The target is a DUF2147 domain-containing protein from Pseudomonadota.

Target sequence: MACTKTLVIAISAALLAAPPAFAQGAGEPTGVWLTQSGDARVKVSKCGGGICGVIVGLKEPIDQATGKPQVDDKNPDPALKKRPMIGLPLFSGMQPASPNKWSGQIYNADDGSSYASTVSLAGPDTLRVEGCVGALCGGENWTRVGR

Starting minibinder sequence: MEFNIYQMIYDKLKEIQENDAFSLEETADILAFIREILKLPPPSKDKELLKNRKEAKKLFKVVEKEFLEKVKKANQ

In silico complex, binder last:
């Protein structure tokens, strides 16, 4: 009389799940970017697990109406209106949203407004910058001009 | 940057006017949102920003009137 004991051999088939093959071949978001108008150069750098963007150059660094360096004079906060345009943070700590895309907030010094924003690599030398207020969206392309 | 809130409003209003891609409900929601933004004072006295605001308000009145006519016909 054979007593059959069921040997439960837990063979753990380690499914080696390959990581998703996204963002392969994409460029880096870091570097120096020229805005679509050509009026500003923006340095994008890694910060706090995301990306930050700061104005590092202007086509016209001197405000022709005042004869002084350009300032953030359209900012609605009186305490911020006199801060220099060069060195101005446009975005701080945009977080990864999907492959080649970051989201957060962007400041537009030309209208003094902040927007919900995505920044995405459309190519190794093209950065798509979009801003929204609710369903209302706009955007532009920045061109890499430095590393 | 080349975009601002009033240019974004203007572009959306043109899209509504020239494109029937939006349902009546979607259009009503977009127009209500635009109306609330246009009630707010402009963020600065910049001349070009104020010009853009004026053009957006002008187009808003036209598009709102056209929308109300569409709603009236849909309810008949």
């Amino acid at each position: 009389m054979a007593c059959t004991k069921t040997l439960v051999i837990a063979i753990s088939a380690a499914l080696l799940a390959a990581p998703p093959a996204f963002a392969q071949g994409a460029g880096e978001p870091t570097g120096v970017w020229l805005t679509q108008s050509g009026d500003a150069r923006v340095k994008v750098s890694k910060c706090g697990g995301g990306i930050c963007g700061v104005i590092v150059g202007l086509k016209e660094p001197i405000d022709q109406a005042t004869g002084k360096p350009q300032v953030d004079d359209k900012n609605p906060d009186p305490a911020l209106k006199k801060r220099p345009m060069i060195g101005l943070p446009l975005f701080s700590g945009m977080q990864p949203a999907s492959p080649n895309k970051w989201s957060g907030q962007i400041y537009n010094a030309d209208d003094g407004s902040s927007y919900a924003s995505t920044v995405s690599l459309a190519g190794p030398d093209t950065l798509r910058v979009e801003g929204c207020v609710g369903a209302l969206c706009g955007g532009e392309n920045w061109t890499r001009v430095g590393r | 940057m080349e975009f601002n809130i009033y240019q974004m409003i203007y572009d959306k209003l043109k899209e509504i006017q020239e494109n029937d891609a939006f349902s009546l409900e979607e259009t009503a929601d977009i127009l209500a949102f635009i109306r609330e933004i246009l009630k707010l004072p402009p963020p600065s006295k910049d001349k070009e920003l104020l010009k853009n605001r004026k053009e957006a308000k002008k187009l808003f009145k036209v598009v709102e009137k056209e929308f109300l006519e569409k709603v009236k016909k849909a309810n008949q």

All structures and binding effects here are predicted by computation, not measured in a laboratory.

## Candidate 1

In the starting binder, our first parent, Met1 rests against target Ile106, Asn108, Glu140 and Trp142. Binder Met8 meets target Tyr115, Cys132 and Leu136 through Gly138, and binder Ile34 also touches Leu136. Could you tell me whether M1L, M8R and I34G improve predicted affinity?

No, predicted affinity drops sharply. The binder cannot be placed reliably, so its new contacts are unknown. Arginine may suit the largely nonpolar patch poorly, and glycine may loosen the second helix, but no mutation is tested alone.

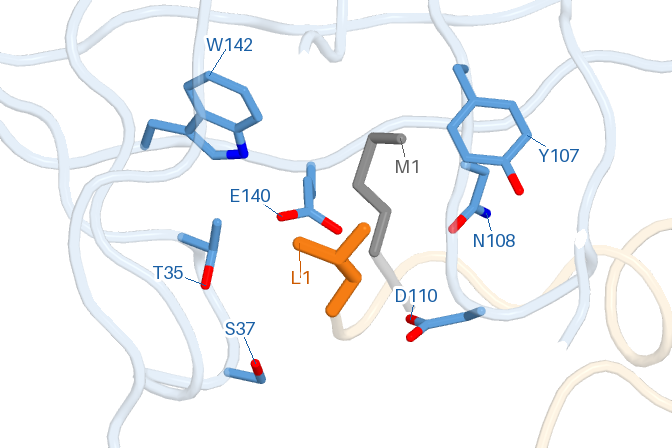
M1L near target Asn108, Glu140 and Trp142, with the old side chain gray, the new one orange and target residues blue. Here and below, any dashes link polar atoms that lie close in one sampled model; the description keeps to bonds found in a majority of the models.

## Candidate 2

Binder Met1 also makes backbone hydrogen bonds to target Asn108 and Asp110, while binder Pro43 grazes target Lys74, Asp111 and Ser113. How does a variant with M1H and P43Q compare with the parent?

It is predicted to bind far more weakly, and no trustworthy arrangement emerges. Methionine had more contacts to lose, so a rigid, polar histidine in its place is the likelier cause.

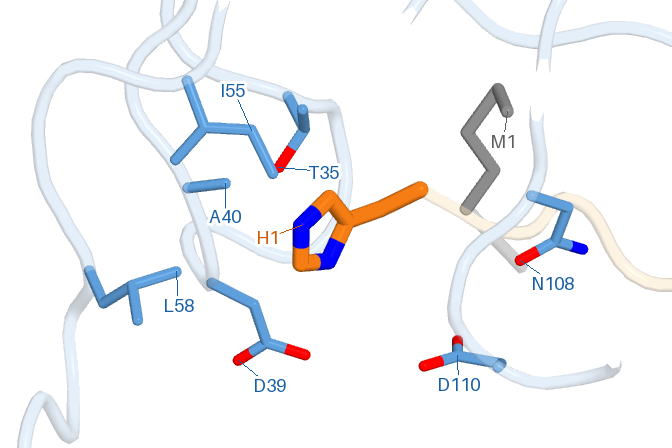
M1H with target Thr35, Asp39, Asn108 and Asp110.

## Candidate 3

Binder Glu2 contacts target Gln36, Ser37 and Glu140. Binder Phe3 lies over target Tyr115, Gly131, Gly138 and Gly139, and binder Ile37 brushes target Leu136. Will E2M, F3E and I37R let the binder engage more strongly in the model?

No, much weaker engagement is predicted, with no dependable placement. Glycines leave strand backbone exposed, a flat surface that probably suits an aromatic ring better than a carboxylate, though the other mutations may contribute.

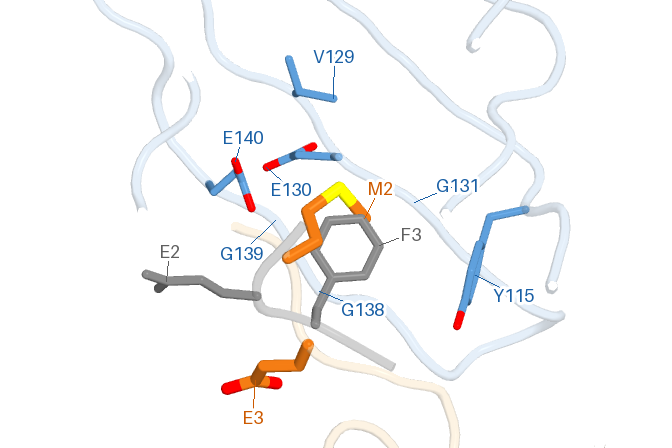
E2M and F3E overlaid on the parent's pose, beside target Tyr115, Gly131, Gly139 and Glu140.

## Candidate 4

Binder Glu2 hydrogen-bonds to target Gln36, binder Met8 reaches target Tyr115 and Cys132, and binder Phe33 covers target Val133, Gly134 and Leu136. Would dropping the combination E2K, M8I and F33L mean missing a better predicted binder?

No, it is expected to bind about the same, and the parent stays. Binder Lys2 loses Gln36, Ile8 keeps only target Leu136 through Gly138, and Leu33 keeps only Leu136. These reduced contacts do not explain the steady result.

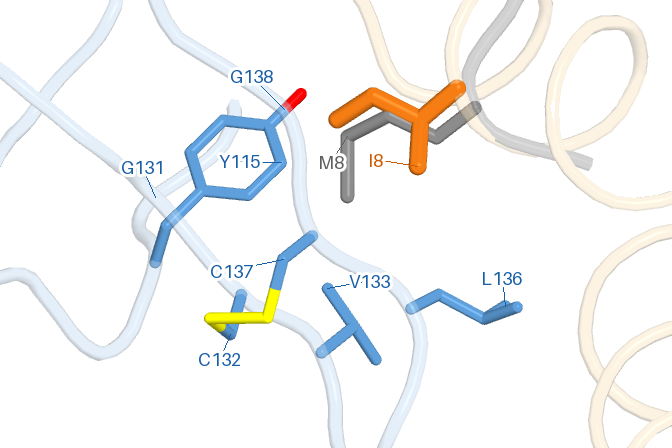
M8I among target Tyr115, Cys132, Leu136 and Cys137.

## Candidate 5

Binder Glu2 sits against target Gln36 and Ser37, while binder Ser44, in a loop, hardly reaches target Lys74. True or false: E2K with S44V strengthens predicted binding.

True, predicted binding improves greatly, and this becomes the parent. Binder Lys2 gives up Gln36 but keeps Ser37 and a backbone hydrogen bond to target Glu140. Binder Val44 now presses against Lys74. Valine may suit the hydrocarbon stem of that lysine, although the two mutations are not separated.

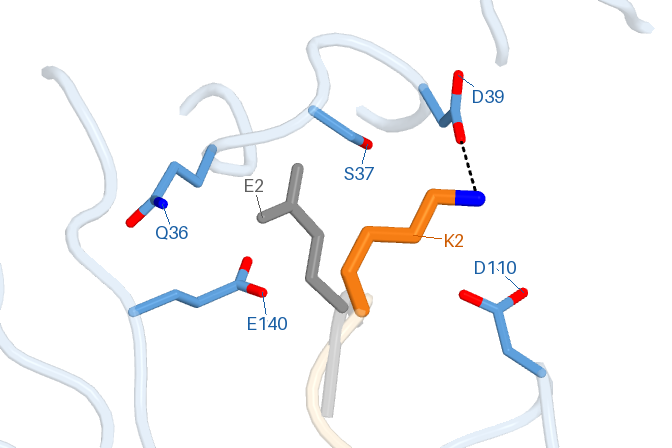
E2K beside target Gln36, Ser37 and Glu140.

## Candidate 6

Binder Lys2 touches target Ser37 and Glu140, binder Asp46 forms a salt bridge with target Lys74, and binder Glu48 has no lasting target contact. Do K2E, D46T and E48K bring about stronger predicted binding than the parent's?

Yes, stronger binding is predicted, and all three carry forward. The restored Glu2 keeps the same partners, Thr46 leans on Lys74 without a salt bridge, and Lys48 stays free. Binder Met8 also gains target Gly131. The salt bridge appears dispensable, but the source of the gain is uncertain.

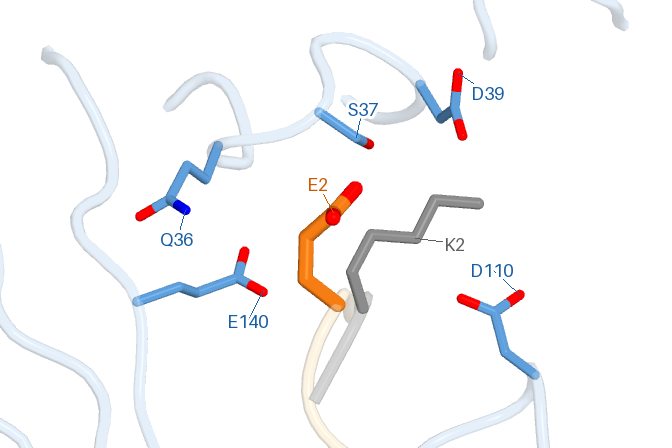
K2E near target Gln36, Ser37 and Glu140.

## Candidate 7

Binder Phe33 now touches target Val133 and Leu136, while Arg53, in the binder's third helix, has no consistent target partner. Can you say whether F33L and R53E improve computed affinity?

They do not; computed affinity falls steeply. Binder Leu33 retains Leu136 but loses Val133. Reduced nonpolar coverage could matter, yet candidate 4 tolerates F33L, so the surrounding sequence or the charge reversal at binder position 53 may be involved.

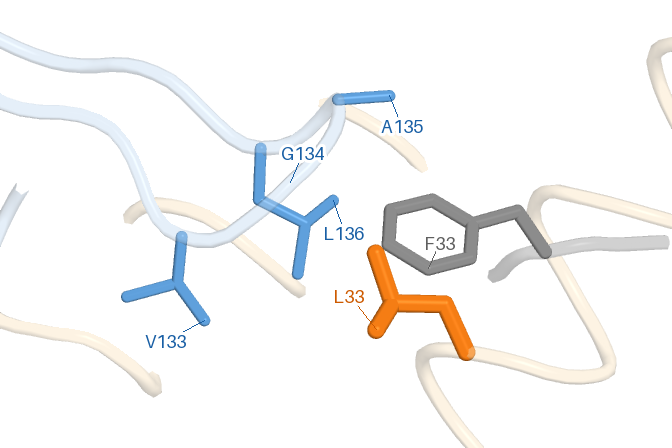
F33L against target Val133, Gly134, Ala135 and Leu136.

## Candidate 8

Binder Glu2 meets target Ser37 and Glu140, binder Phe33 meets target Val133 and Leu136, and binder Val44 meets target Lys74 and Asp111. How does the variant with E2I, F33D and V44A compare with the parent?

Its modelled binding is much weaker. Binder Ile2 makes only glancing contacts, Asp33 trades nonpolar packing for a hydrogen bond to the backbone of target Ala135, and Ala44 loses Asp111. Binder Met1 and Phe3 shed contacts too, while Ile37 and Pro43 gain some. A disturbed N-terminus and a charge beside nonpolar residues are both plausible costs.

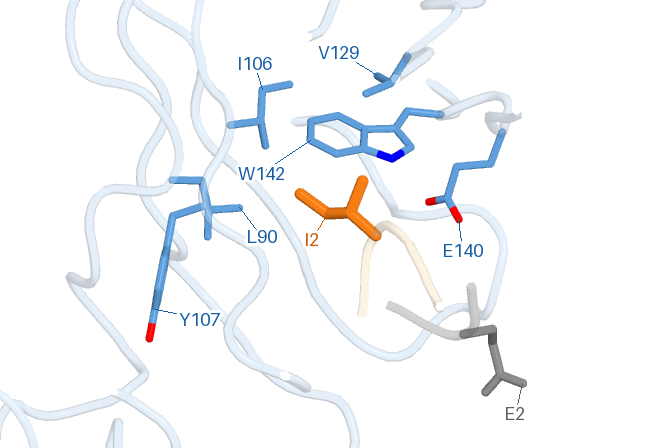
E2I with the parent overlaid on the new pose, near target Ile106, Tyr107, Glu140 and Trp142.

## Candidate 9

Binder Glu2 borders target Ser37, while binder Phe3 and Met8 share the surface around target Tyr115, Gly131 and Gly138. Will E2K, F3W and M8N give stronger modelled engagement?

No, it is predicted to be far weaker. Binder Lys2 keeps the same contacts, and Trp3 gains target Ile106 and Glu140 but leaves Gly138. Binder Asn8 hydrogen-bonds to the backbone of target Leu136 and Gly138 while losing Tyr115 and Gly131. Those bonds may not repay the cost of stripping water from an amide, and tryptophan may be too bulky.

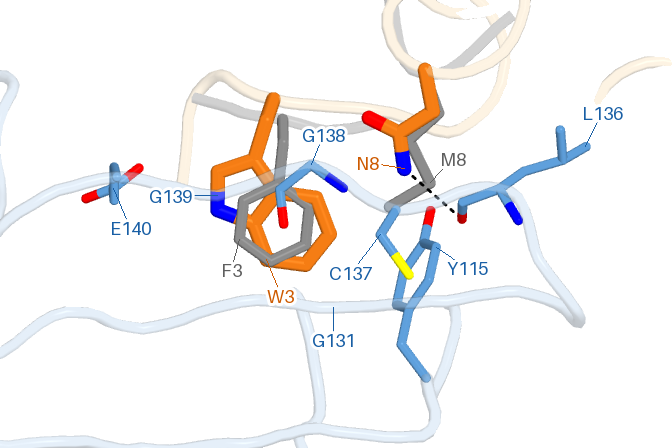
F3W and M8N with target Tyr115, Gly131, Leu136 and Gly138.

## Candidate 10

Binder Ile9, in the first helix, skims target Leu136, while binder Gln7 and Asn19 make no sustained target contact. Would leaving out the combination Q7T, I9M and N19T mean overlooking a better predicted binder?

Yes, it is predicted to bind better and becomes the parent. Met9 still only skims Leu136, and neither threonine engages the target. However, binder Phe3 gains target Glu140, and binder Met8 exchanges target Gly131 for Cys132 and Val133. The benefit may be indirect, through a small change in how the helix sits.

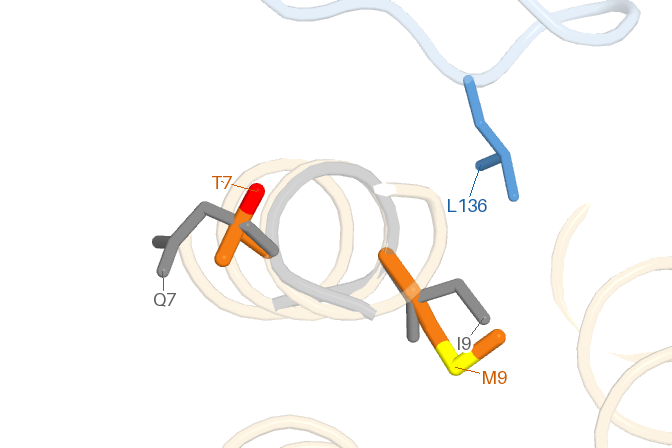
I9M and Q7T with target Leu136.

## Candidate 11

Binder Phe3 covers target Gly131 and Gly138 through Glu140, while binder Val44 and Thr46 both touch target Lys74. True or false: F3I, V44M and T46S strengthen predicted binding.

False; predicted binding gets much weaker. Binder Ile3 shifts toward target Val129 and Glu130, Met44 and Ser46 lack lasting contacts, and Met1 loses its backbone bond to target Asn108. New interactions, including a salt bridge from binder Lys48 to target Asp39, apparently cannot replace the flat ring and the loop packing.

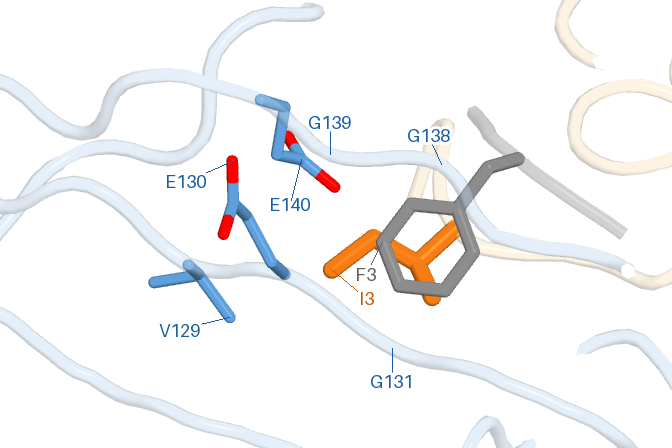
F3I beside target Val129, Glu130, Gly139 and Glu140.

## Candidate 12

Binder Lys12 lies along target Leu136, and binder Phe33 spans target Val133, Gly134 and Leu136. Do K12L and F33V produce stronger computed binding than the parent's?

No, computed binding weakens greatly. Binder Leu12 keeps Leu136, but Val33 loses its hold on the target. Binder Met1, Ile5 and Met8 also give up interactions. Valine is probably too short to replace the ring, although K12L may share the blame.

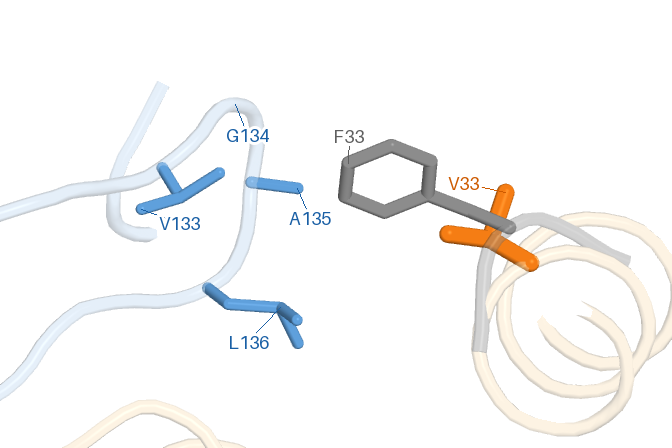
F33V with target Val133, Gly134 and Leu136.

## Candidate 13

Binder Ile5 touches target Val133 and makes a backbone hydrogen bond to target Tyr115. Binder Met9 and Ile37 graze target Leu136. Could you tell me whether I5V, M9V and I37F raise predicted affinity?

No, predicted affinity drops substantially. Binder Val5 rests against Tyr115 but loses both the hydrogen bond and Val133. Val9 remains peripheral, and Phe37 finds no stable partner. Binder Met8 and Phe33 also leave Val133, suggesting that uncovering this nonpolar residue is costly.

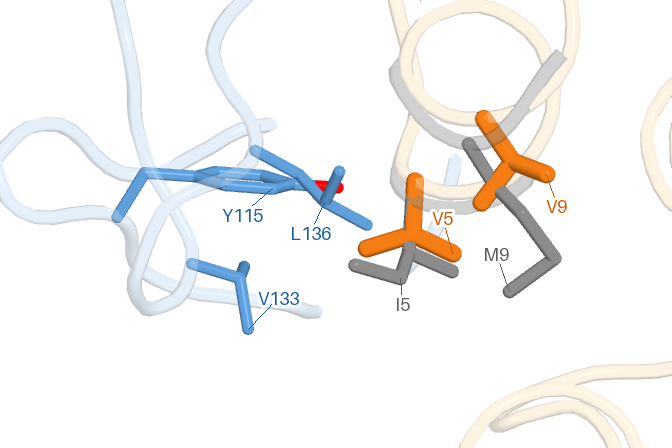
I5V and M9V near target Tyr115, Val133 and Leu136.

## Candidate 14

Binder Met8 contacts target Tyr115, Cys132, Val133 and Leu136 through Gly138. Binder Ile37 brushes Leu136, and binder Val44 meets target Lys74 and Asp111. How does the variant with M8L, I37W and V44R compare with the parent?

It is expected to bind far more weakly. Binder Leu8 loses Cys132 and Val133, though Trp37 picks up the latter. Binder Arg44 hydrogen-bonds to the Lys74 backbone and touches target Pro76, but approaches target Lys81. Charge repulsion and leucine's shorter reach may both contribute.

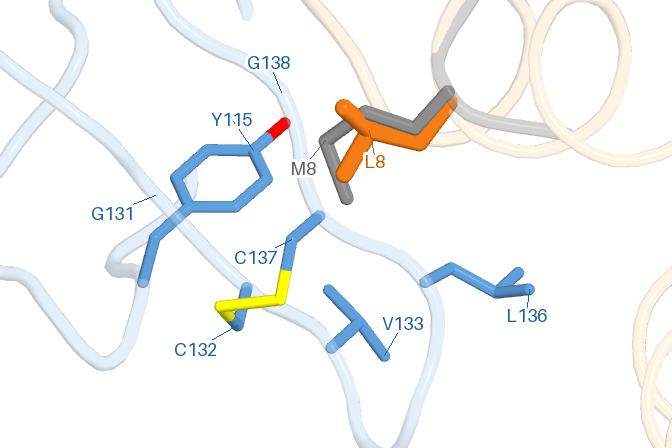
M8L among target Tyr115, Cys132, Val133 and Leu136.

## Candidate 15

Binder Lys12 touches target Leu136, and binder Val44 and Thr46 lean on target Lys74. Will K12L, V44K and T46Q let the binder engage more strongly in the model?

No, it is predicted to engage much less strongly. Binder Leu12 and Gln46 keep those partners, but Lys44 disengages, perhaps repelled by Lys74. Binder Ile5 loses its bond to target Tyr115, and binder Met8 loses target Cys132 and Val133. Similar losses in candidate 12 cast some suspicion on the shared K12L.

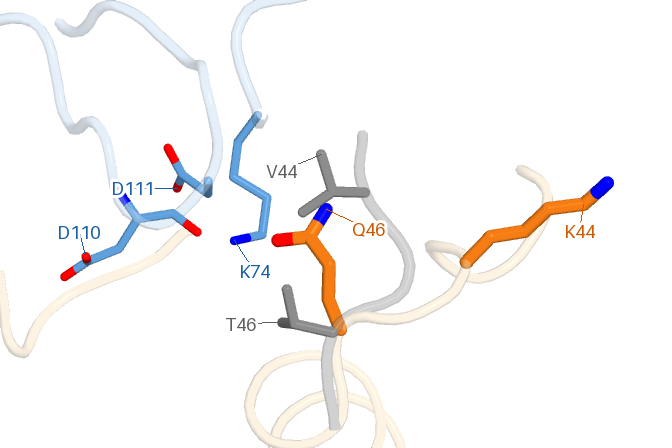
T46Q and V44K beside target Lys74, Asp110 and Asp111.

## Candidate 16

Binder Phe3 lies across target Gly131 and Gly138 through Glu140, while binder Met9 just reaches target Leu136. Would discarding F3L with M9F mean missing a better predicted binder?

No, predicted binding declines sharply. Binder Leu3 makes backbone hydrogen bonds to target Asn108 and Glu140, but packs only against Gly131, and binder Met1 and Glu2 lose hydrogen bonds. Binder Phe9 settles against Leu136 and Lys48 pairs with target Asp110, seemingly too little to offset the missing ring at position 3.

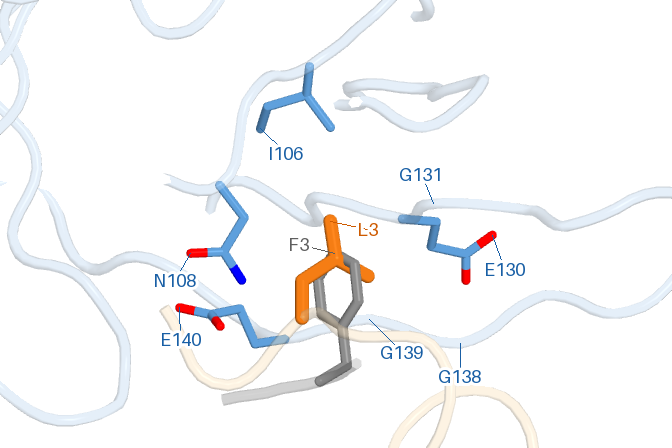
F3L near target Asn108, Gly131, Gly139 and Glu140.

## Candidate 17

Binder Met1 nestles among target Ile106, Asn108, Glu140 and Trp142. Binder Met8 spans the patch around target Tyr115 and Leu136, which binder Ile37 skirts. Do M1N, M8F and I37F bring about stronger predicted binding than the parent's?

No, predicted binding weakens severely, and the placement is too uncertain to assign contacts. Asparagine may be too short and polar to replace Met1, and a rigid ring may fit poorly where Met8 can bend.

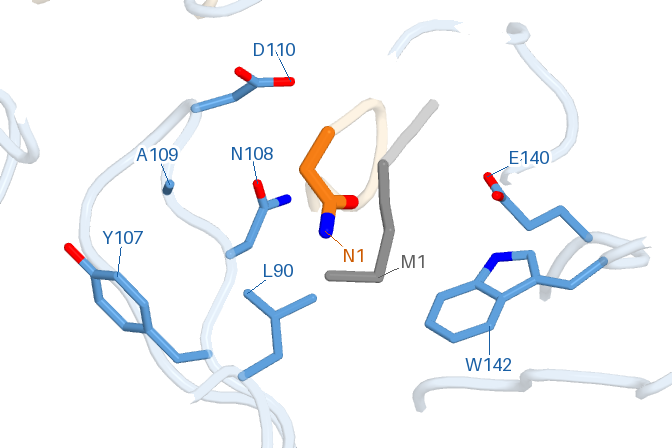
M1N with target Asn108, Asp110, Glu140 and Trp142.

## The final design and what the target favors

The best design is candidate 10, predicted to bind far better than the start. It carries Q7T, I9M, N19T, S44V, D46T and E48K, and its interface is modelled with confidence.

Final sequence: MEFNIYTMMYDKLKEIQETDAFSLEETADILAFIREILKLPPPVKTKKLLKNRKEAKKLFKVVEKEFLEKVKKANQ

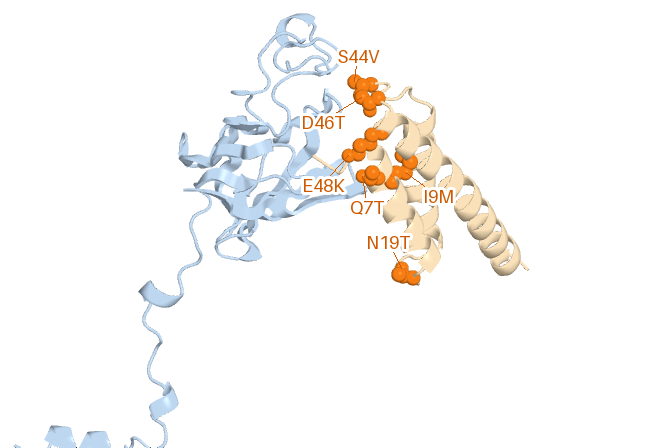
The final complex, with the target pale blue, the binder pale orange and side chains that differ from the start as orange spheres.

Every candidate combines mutations, so preferences at single positions are inferences. At the binder's N-terminus, the predictions favor methionine at position 1 against target Ile106 and Trp142, and phenylalanine at position 3 over the target's strand glycines. Backbone hydrogen bonds to target Asn108, Asp110 and Glu140 secure this segment, and position 2 accepts glutamate or lysine.

Around target Val133 and Leu136, they favor nonpolar coverage from binder Ile5, Met8, Phe33 and Ile34, with Lys12 alongside. Near target Lys74 and Asp111, they favor compact, uncharged side chains, as in binder Val44 and Thr46, with binder Leu49 also touching Asp111.

The predictions argue against replacing binder Met1 or Phe3, putting polar or charged groups at positions 8 or 33, shrinking position 33 to valine, or placing long or positively charged side chains at position 44. An extra hydrogen bond or salt bridge is not expected to rescue a design that gives up this packing.